Side-chain changes in a minibinder against an anti-sigma factor antagonist

The target is an anti-sigma factor antagonist from Streptomycetaceae.

Target sequence: MSDDATDTTPRIHRHTDGSSTLVTLGGEVDVLTAPGVSAALDALTGADRPDIVVDLRPVEFIDCSGLSALVRARRRAEEHSGRVRLVCRDEFTLRTLRATRLTRSFTILPDWPEPAA

Starting minibinder sequence: QMYIKPSETYKNDDGNTISLSVMLIQDDDDPGSYEKVASGKIKDKDGKVEKPSLVSDLELPEDASEEEIEEALDEAAEEYFKELAGNPEGWRRV

Structure prediction before any mutation:
């Protein structure tokens, strides 16, 4: 039984920049937090032609539940003629995405402009 | 298709823990071919944490049932647990 489940709320920040909505995830995206991430992405990917950018740079850990939430978001966006792109440069996360062939399913960018303060 | 076994936690007598989740990702072009992915968290008794990720290939029948998929997930979890634990004796699922 895990003792480090005290922070079950993912850090999610949204910012619309022209036609794209940036969703920044932070902390751990796991079985406890992935449902909240999925709910937030469902709200965005149900629109007509959603253009979503999910920023994974602040993510400290993502497990299979977290990866599943991203795949679900992409499928939902495509059902509405939209897209989901990822921002990721962490070697461990990139290795997992590459090895699981998710790099074939997503456009993965190394960077994205910071929102205006 | 993508199939997920949510995390399971193991603990040994020294107070170390392993938490492990597994998924199978079906190849779009080869429906009998899957990637087995494991994401783990190893925490020692002093609170130090390691977060391993393990990936390998798996072949299943193209018409595998949900039960066969669940069995494959269970086997993948056991296989990856043994890799992370080294020696599975002394570990118990909690």
């Amino acid at each position: 039984m895990s003792d480090d489940a005290t922070d079950t709320t993912p850090r999610i920040h949204r910012h619309t920049d022209g036609s794209s909505t940036l969703v920044t995830l932070g902390g751990e995206v796991d079985v406890l937090t992935a449902p909240g991430v999925s709910a937030a992405l469902d709200a965005l990917t149900g629109a007509d032609r959603p253009d979503i950018v999910v920023d994974l740079r602040p993510v400290e850990f993502i497990d299979c539940s977290g990866l599943s939430a991203l795949v679900r978001a992409r499928r939902r966006a495509e059902e509405h003629s939209g897209r989901v792109r990822l921002v990721c440069r962490d070697e461990f996360t990139l290795r997992t995405l590459r090895a699981t062939r998710l790099t074939r399913s997503f456009t993965i960018l190394p960077d994205w402009p910071e929102p205006a303060a | 298709q993508m199939y997920i076994k949510p995390s399971e936690t193991y603990k040994n007598d020294d107070g170390n823990t392993i938490s492990l989740s597994v998924m199978l990702i079906q190849d779009d072009d080869d429906p009998g071919s899957y990637e087995k992915v494991a994401s783990g968290k190893i925490k020692d008794k002093d609170g130090k944490v390691e977060k391993p990720s393990l990936v390998s290939d798996l072949e299943l029948p193209e018409d595998a049932s949900e039960e066969e998929i669940e069995e494959a997930l269970d086997e993948a979890a056991e296989e990856y647990f043994k890799e992370l634990a080294g020696n599975p004796e002394g570990w118990r699922r909690v």

Every structure and change in binding described here is a computational prediction, with no experimental measurement behind it.

With binder Met2 changed to Phe, predicted affinity decreases relative to the starting design, our initial baseline. Met2, on the first strand, rests against Ser68 and Val71 of a target helix. The mutant cannot be placed reliably on the target, so its contacts are unknown, but a rigid ring may fit poorly where a flexible chain lay. Met2 stays.

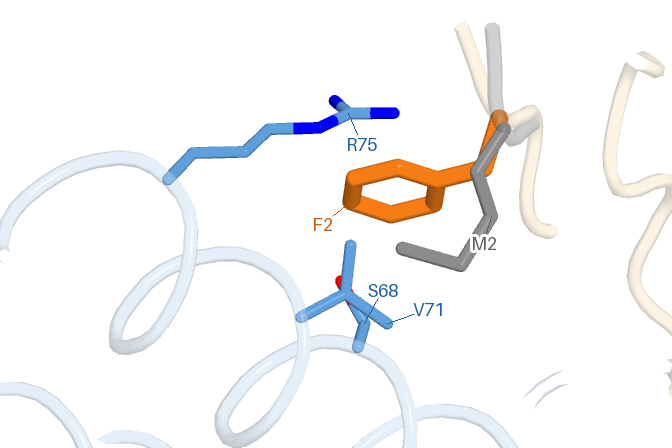
Met2 to Phe, overlaid on the baseline pose, with the old side chain in gray, the new one in orange and target Ser68, Val71 and Arg75 in blue. Here and below, any dashes link polar atoms that lie close in one sampled model; the text counts only contacts that most of the models share.

For Thr9 to Lys, on the binder's second strand, the computed verdict is worse binding. Threonine only grazes the target's Met1, and the lysine mutant has no dependable modelled position. So faint an original contact does not explain the loss, and the mutation is dropped.

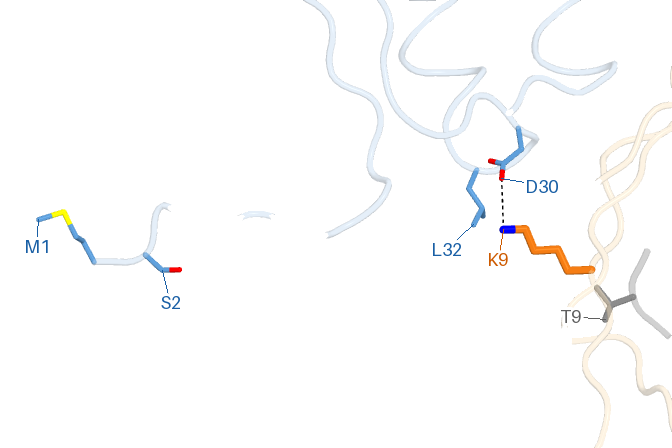
Thr9 to Lys, with target Met1, Ser2, Asp30 and Leu32.

Think of Val22 to Ile, on the binder's third strand, as a downgrade to predicted binding. Valine makes only glancing contact with target Cys64, and with isoleucine the arrangement of the complex becomes uncertain. The extra carbon might disturb the binder's own packing. Val22 is kept.

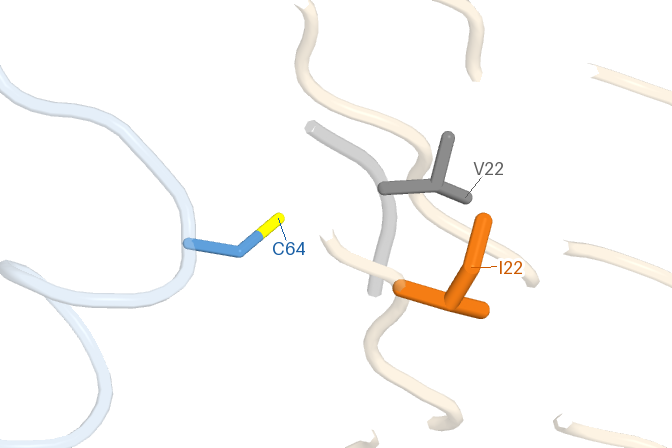
Val22 to Ile, with target Cys64.

In the Asp57 to Trp mutant, modelled recognition of the target is poorer. Asp57, on the binder's fifth strand, just brushes target Arg101. No trustworthy placement emerges with tryptophan, so it is only a guess that the added bulk or lost charge is responsible. The aspartate remains.

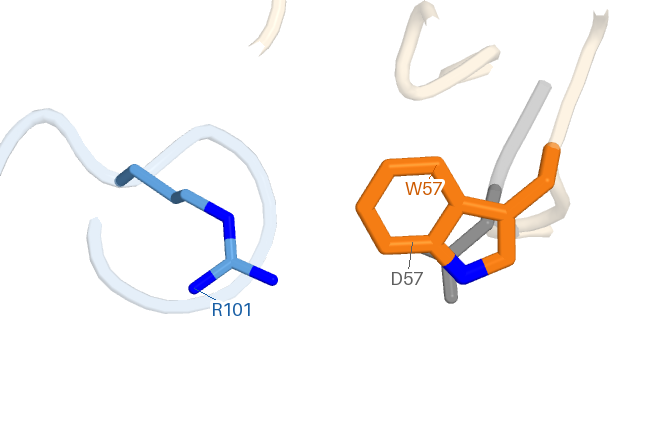
Asp57 to Trp, with target Arg101.

Met23 to Glu, on the binder's third strand, is predicted to be detrimental to binding. Methionine lies against Cys64 and Leu67 of a target helix, while the mutant finds no convincing fit. A plausible reason is the cost of taking a short, charged side chain out of water to face a nonpolar patch. Met23 stays.

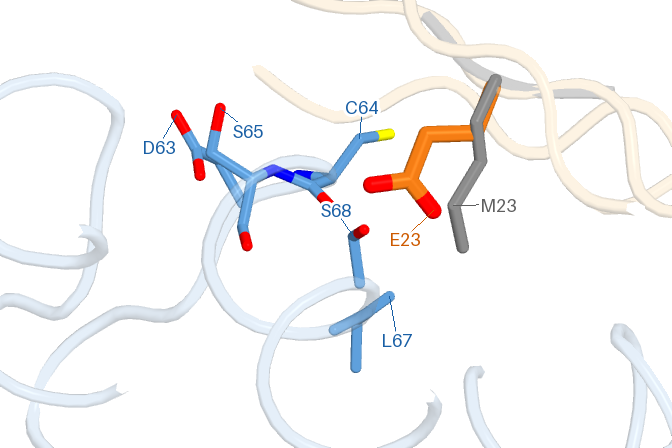
Met23 to Glu, overlaid on the baseline pose, with target Asp63, Cys64, Ser65, Leu67 and Ser68.

In terms of predicted binding, Pro52 to Val is a large improvement over the baseline. Proline, on the binder's fifth strand, has no lasting contact with the target, and valine only skims target Phe92. Elsewhere, binder Met2 gains target Leu102, binder Ile25 gains target Arg101 and Leu102, and binder Val55 loses target Ala99. Proline lacks a backbone amide hydrogen and tends to disrupt sheets, whereas valine favors them, so a more regular strand may seat the binder better. Val52 joins the baseline.

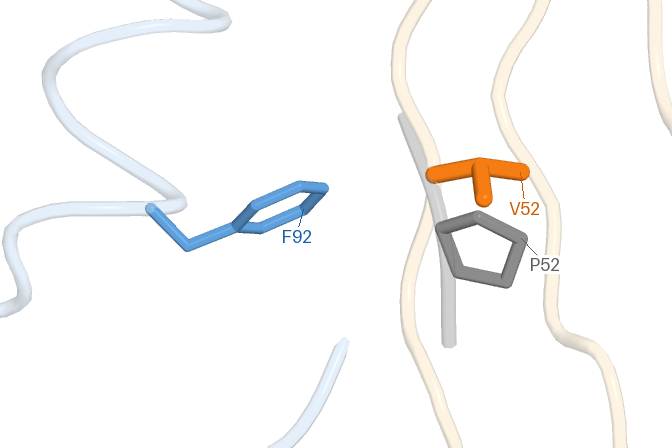
Pro52 to Val, with target Phe92.

Following Ser53 to Leu, next along the same binder strand, computed affinity increases. Serine touches target Phe92 and Thr96 and hydrogen bonds to the latter. Leucine gives up that bond but spreads along the target helix, across Phe92, Arg95, Thr96 and Ala99. Binder Met23 also gains target Thr100, although binder Met2 loses target Ser68, and both Met2 and Ile25 let go of target Leu102. Nonpolar cover on this helix seems worth more than the hydrogen bond. Leu53 is carried forward.

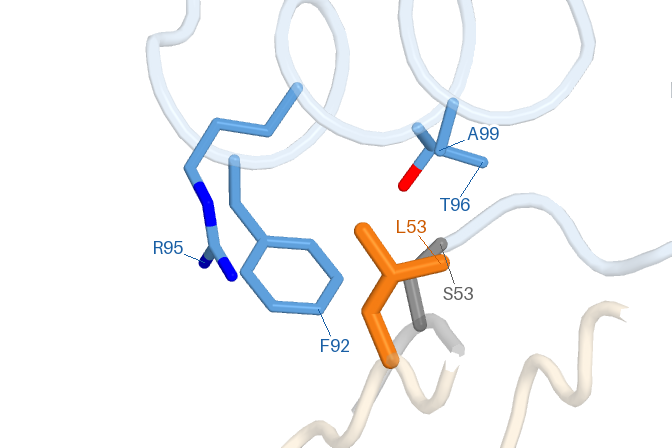
Ser53 to Leu, with target Phe92, Arg95, Thr96 and Ala99.

The predicted verdict on Gly40 to Ala, on the binder's fourth strand, is that binding worsens. Both residues make only marginal contact with target Phe61. Binder Glu35 gains packing against target Arg101, while binder Leu53 slips off target Ala99. The added methyl may nudge the sheet, though the contacts give no clear cause. Gly40 is retained.

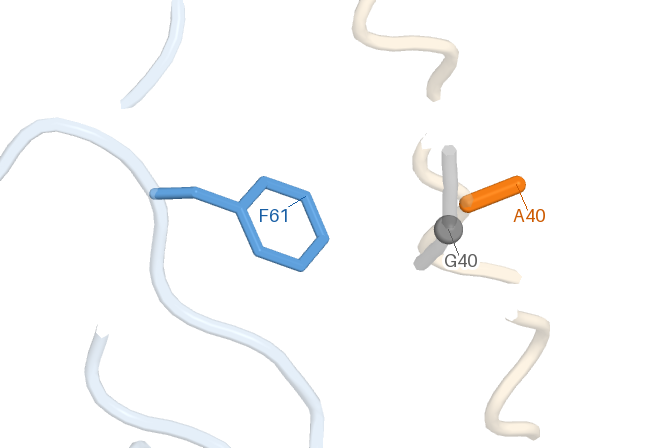
Gly40 to Ala, with target Phe61.

Consider Ser39 to Ile, also on the binder's fourth strand, an upgrade to modelled binding. Serine hydrogen bonds to the backbone of target Ile62 and touches Asp63. Isoleucine loses the bond but spans the target's Phe61, Asp63, Cys64 and Thr96. Its branched hydrocarbon probably fills space between the target's loop and helices that serine leaves open. Ile39 enters the baseline alongside Val52 and Leu53.

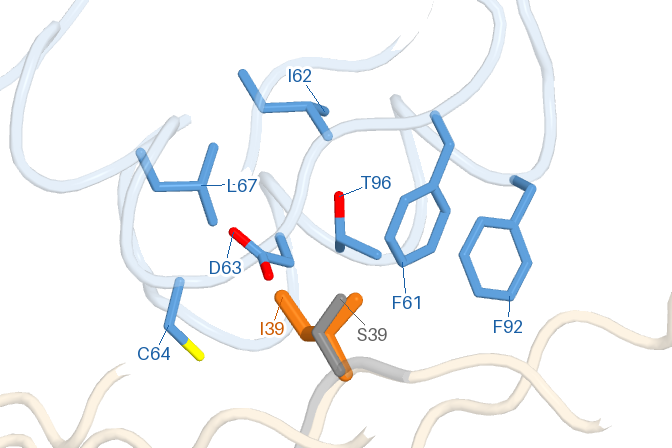
Ser39 to Ile, with target Phe61, Ile62, Asp63, Cys64 and Thr96 among the residues drawn.

In the Lys41 to Arg mutant, predicted recognition of the target is essentially unchanged. Lysine, on the binder's fourth strand, forms a salt bridge with target Glu28 and leans on Phe61. Arginine does the same and also pairs with target Asp30. The extra bridge may add little because water competes for these charges. Lys41 stays.

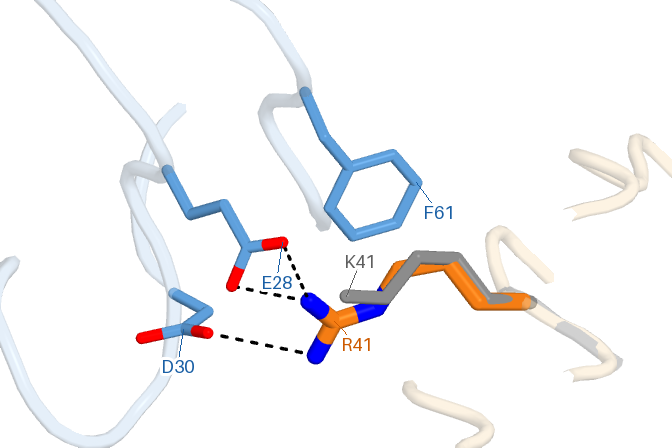
Lys41 to Arg, with target Glu28, Asp30 and Phe61.

Glu35 to Trp, on the same binder strand, is expected to be neutral for binding. Glutamate both lies against target Arg101 and forms a salt bridge with it, while tryptophan keeps only the packing. Either the broad ring compensates or the bridge contributes little. The mutation is not adopted.

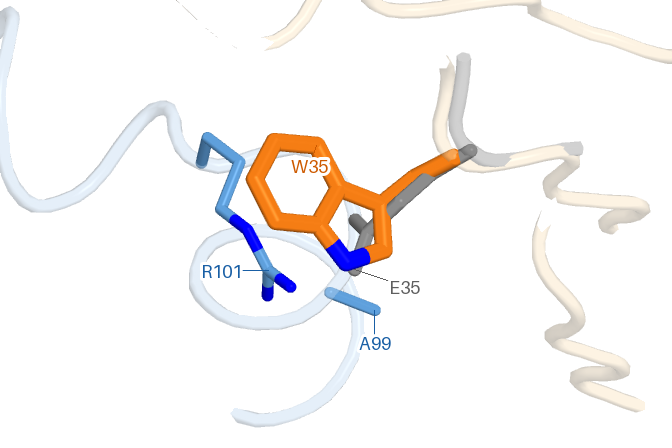
Glu35 to Trp, with target Ala99 and Arg101.

For computed binding, changing binder Met23 to Arg is neither a gain nor a loss. Methionine now sits against target Cys64 and Thr100, whereas arginine only brushes these and Leu102. Meanwhile, binder Met2 gains target Leu67 and Ser68, binder Asp28 forms a salt bridge with target Arg104, and binder Ile4 loses target Ser68. These shifts may cancel out. Arginine's longer chain could also keep its charge clear of the nonpolar patch in a way glutamate cannot, although glutamate was tried on an earlier baseline. Met23 remains.

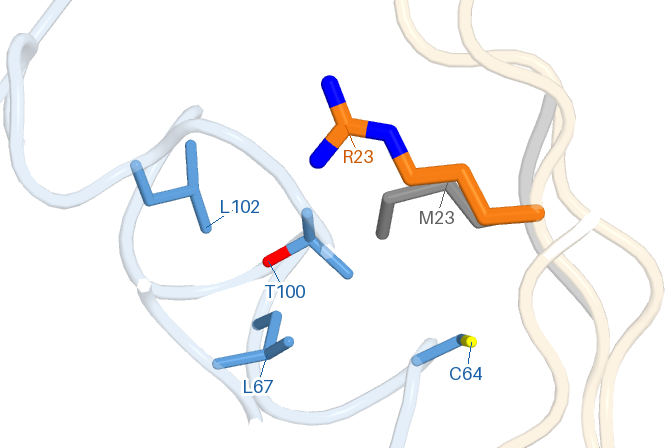
Met23 to Arg, with target Cys64, Leu67, Thr100 and Leu102.

After binder Glu35 is changed to Asp, predicted affinity is maintained. The shorter acid holds on to the salt bridge with target Arg101 but no longer lies against its side chain, which suggests that this packing is dispensable. The baseline is unchanged.

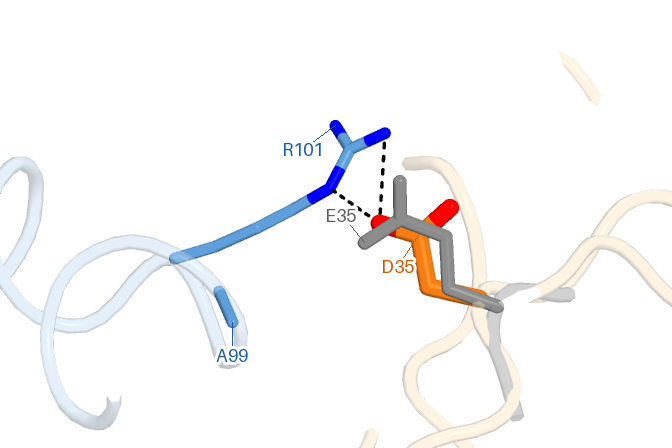
Glu35 to Asp, with target Ala99 and Arg101.

For Glu35 to Asn in the binder, the modelled verdict is steady binding. A hydrogen bond to target Arg101 replaces the salt bridge and packing. Together with tryptophan and aspartate, this implies that the position needs neither a negative charge nor a particular size. Glu35 is kept.

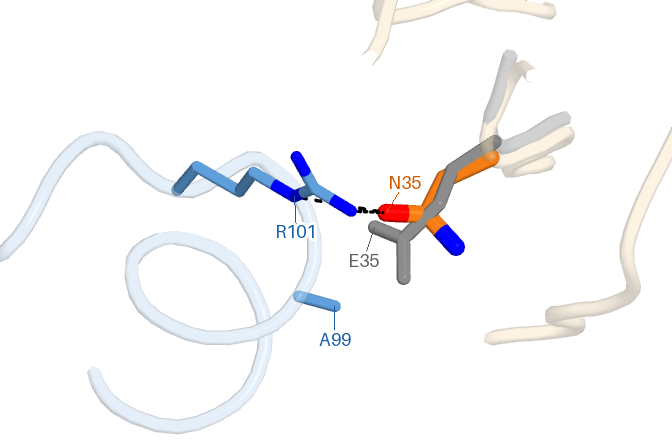
Glu35 to Asn, with target Ala99 and Arg101.

Think of Leu53 to Val in the binder as a neutral mutation for predicted binding. Valine keeps target Phe92 and Thr96 but falls short of Arg95 and Ala99, and binder Val37 picks up the Ala99 contact. Nonpolar contact with target Phe92 and Thr96 may therefore be what matters most here. Leu53 stays.

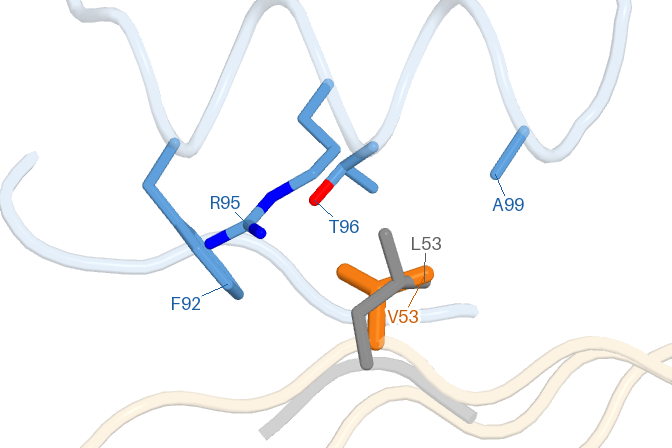
Leu53 to Val, with target Phe92, Arg95, Thr96 and Ala99.

In the Ile25 to Val mutant, computed recognition of the target is intact. Isoleucine, on the binder's third strand, rests on target Thr100. Valine touches both Thr100 and Arg101, and binder Val37 again gains target Ala99. The smaller branched residue appears to do the same job, and the baseline keeps Ile25.

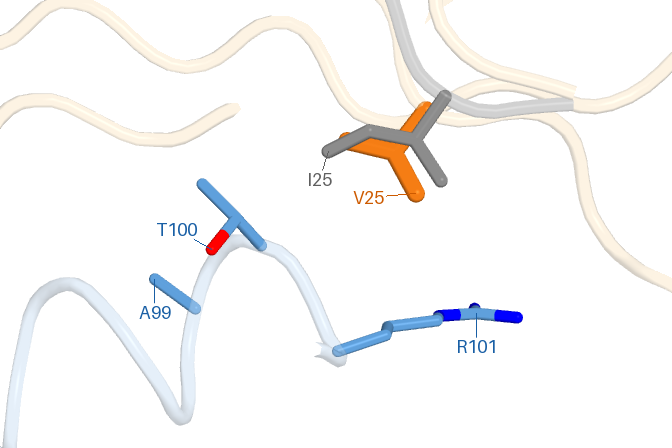
Ile25 to Val, with target Ala99, Thr100 and Arg101.

Leu53 to Phe in the binder is predicted to be detrimental relative to the baseline. The ring meets target Phe92, Arg95, Thr96 and Ala99 just as leucine does, so the contacts alone do not explain the result. Since leucine and valine both serve, a large, flat ring may simply sit less comfortably against this helix. Leu53 is retained.

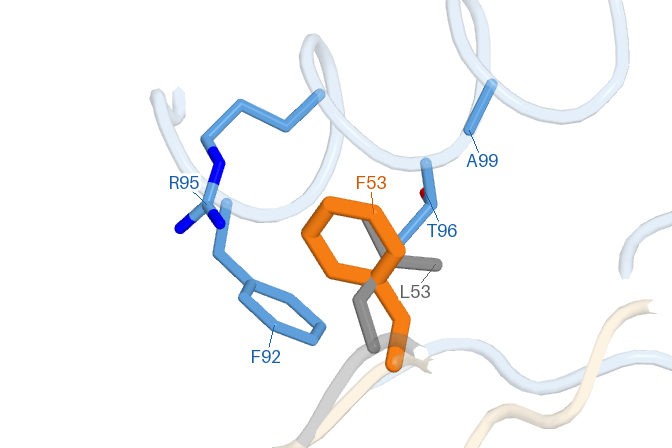
Leu53 to Phe, with target Phe92, Arg95, Thr96 and Ala99.

In terms of modelled binding, Asp27 to His, in a binder loop, is neither a step forward nor a step back. Aspartate's salt bridge with target Arg101 gives way to a faint touch. Binder Glu35 is still available to pair with that arginine, which may be why the loss is tolerated. Asp27 remains.

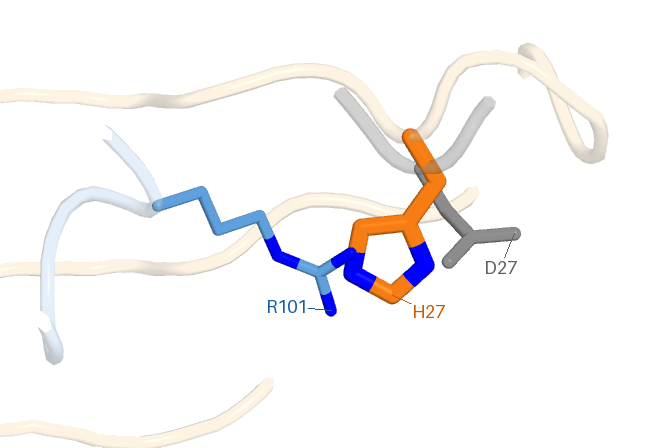
Asp27 to His, with target Arg101.

With Ser21 changed to Ile on the binder's third strand, predicted affinity decreases sharply. Serine nestles against target Asp63 and Cys64 and hydrogen bonds to the Cys64 backbone. Isoleucine keeps the contacts but cannot make the bond. Binder Met2, Ile4 and Pro6 also lose target Val71, Ser68 and Val31, respectively, while binder Lys41 gains a salt bridge with target Asp30. The bulkier side chain probably levers the first strand away from the target. Ser21 stays.

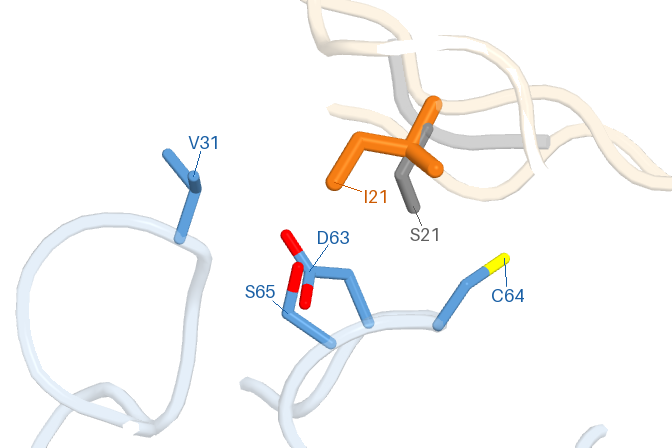
Ser21 to Ile, with target Val31, Asp63, Cys64 and Ser65.

The best design overall combines Pro52 to Val, Ser53 to Leu and Ser39 to Ile. It is predicted to bind far better than the starting design, and its interface is modelled with confidence.

Final minibinder sequence: QMYIKPSETYKNDDGNTISLSVMLIQDDDDPGSYEKVAIGKIKDKDGKVEKVLLVSDLELPEDASEEEIEEALDEAAEEYFKELAGNPEGWRRV

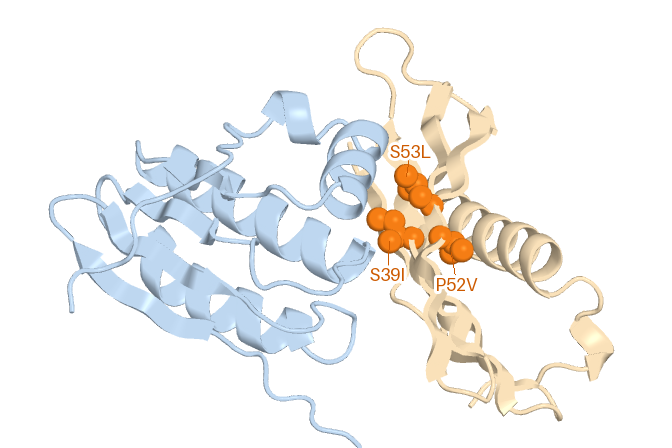
The final complex, with the target in pale blue, the binder in pale orange and the side chains that differ from the start as orange spheres.

Against this target, the predictions favor a regular sheet that presents medium-sized aliphatic side chains. Binder position 39 suits isoleucine, which reaches target Phe61, Asp63, Cys64 and Thr96. Position 53 suits leucine or valine against target Phe92 and Thr96, and position 52 does far better with strand-friendly valine than with proline. At position 21 the preference is for small, polar serine, hydrogen bonded to the backbone of target Cys64. Around these, binder Met2 and Ile4 lie along the target helix from Cys64 to Val71, while binder Met23, Ile25 and Val37 cover target Thr100.

The predictions are more permissive about charged contacts. Lysine and arginine both serve at binder position 41, opposite target Glu28, and either Asp27 or Glu35 can give up its bridge to target Arg101, though removing both is untested. They argue against phenylalanine at binder positions 2 and 53, glutamate at 23 and, most strongly, bulky isoleucine at 21. They also favor leaving binder Thr9, Val22, Gly40 and Asp57 alone: each has little contact with the target, yet the larger replacement tried at each lowers predicted binding.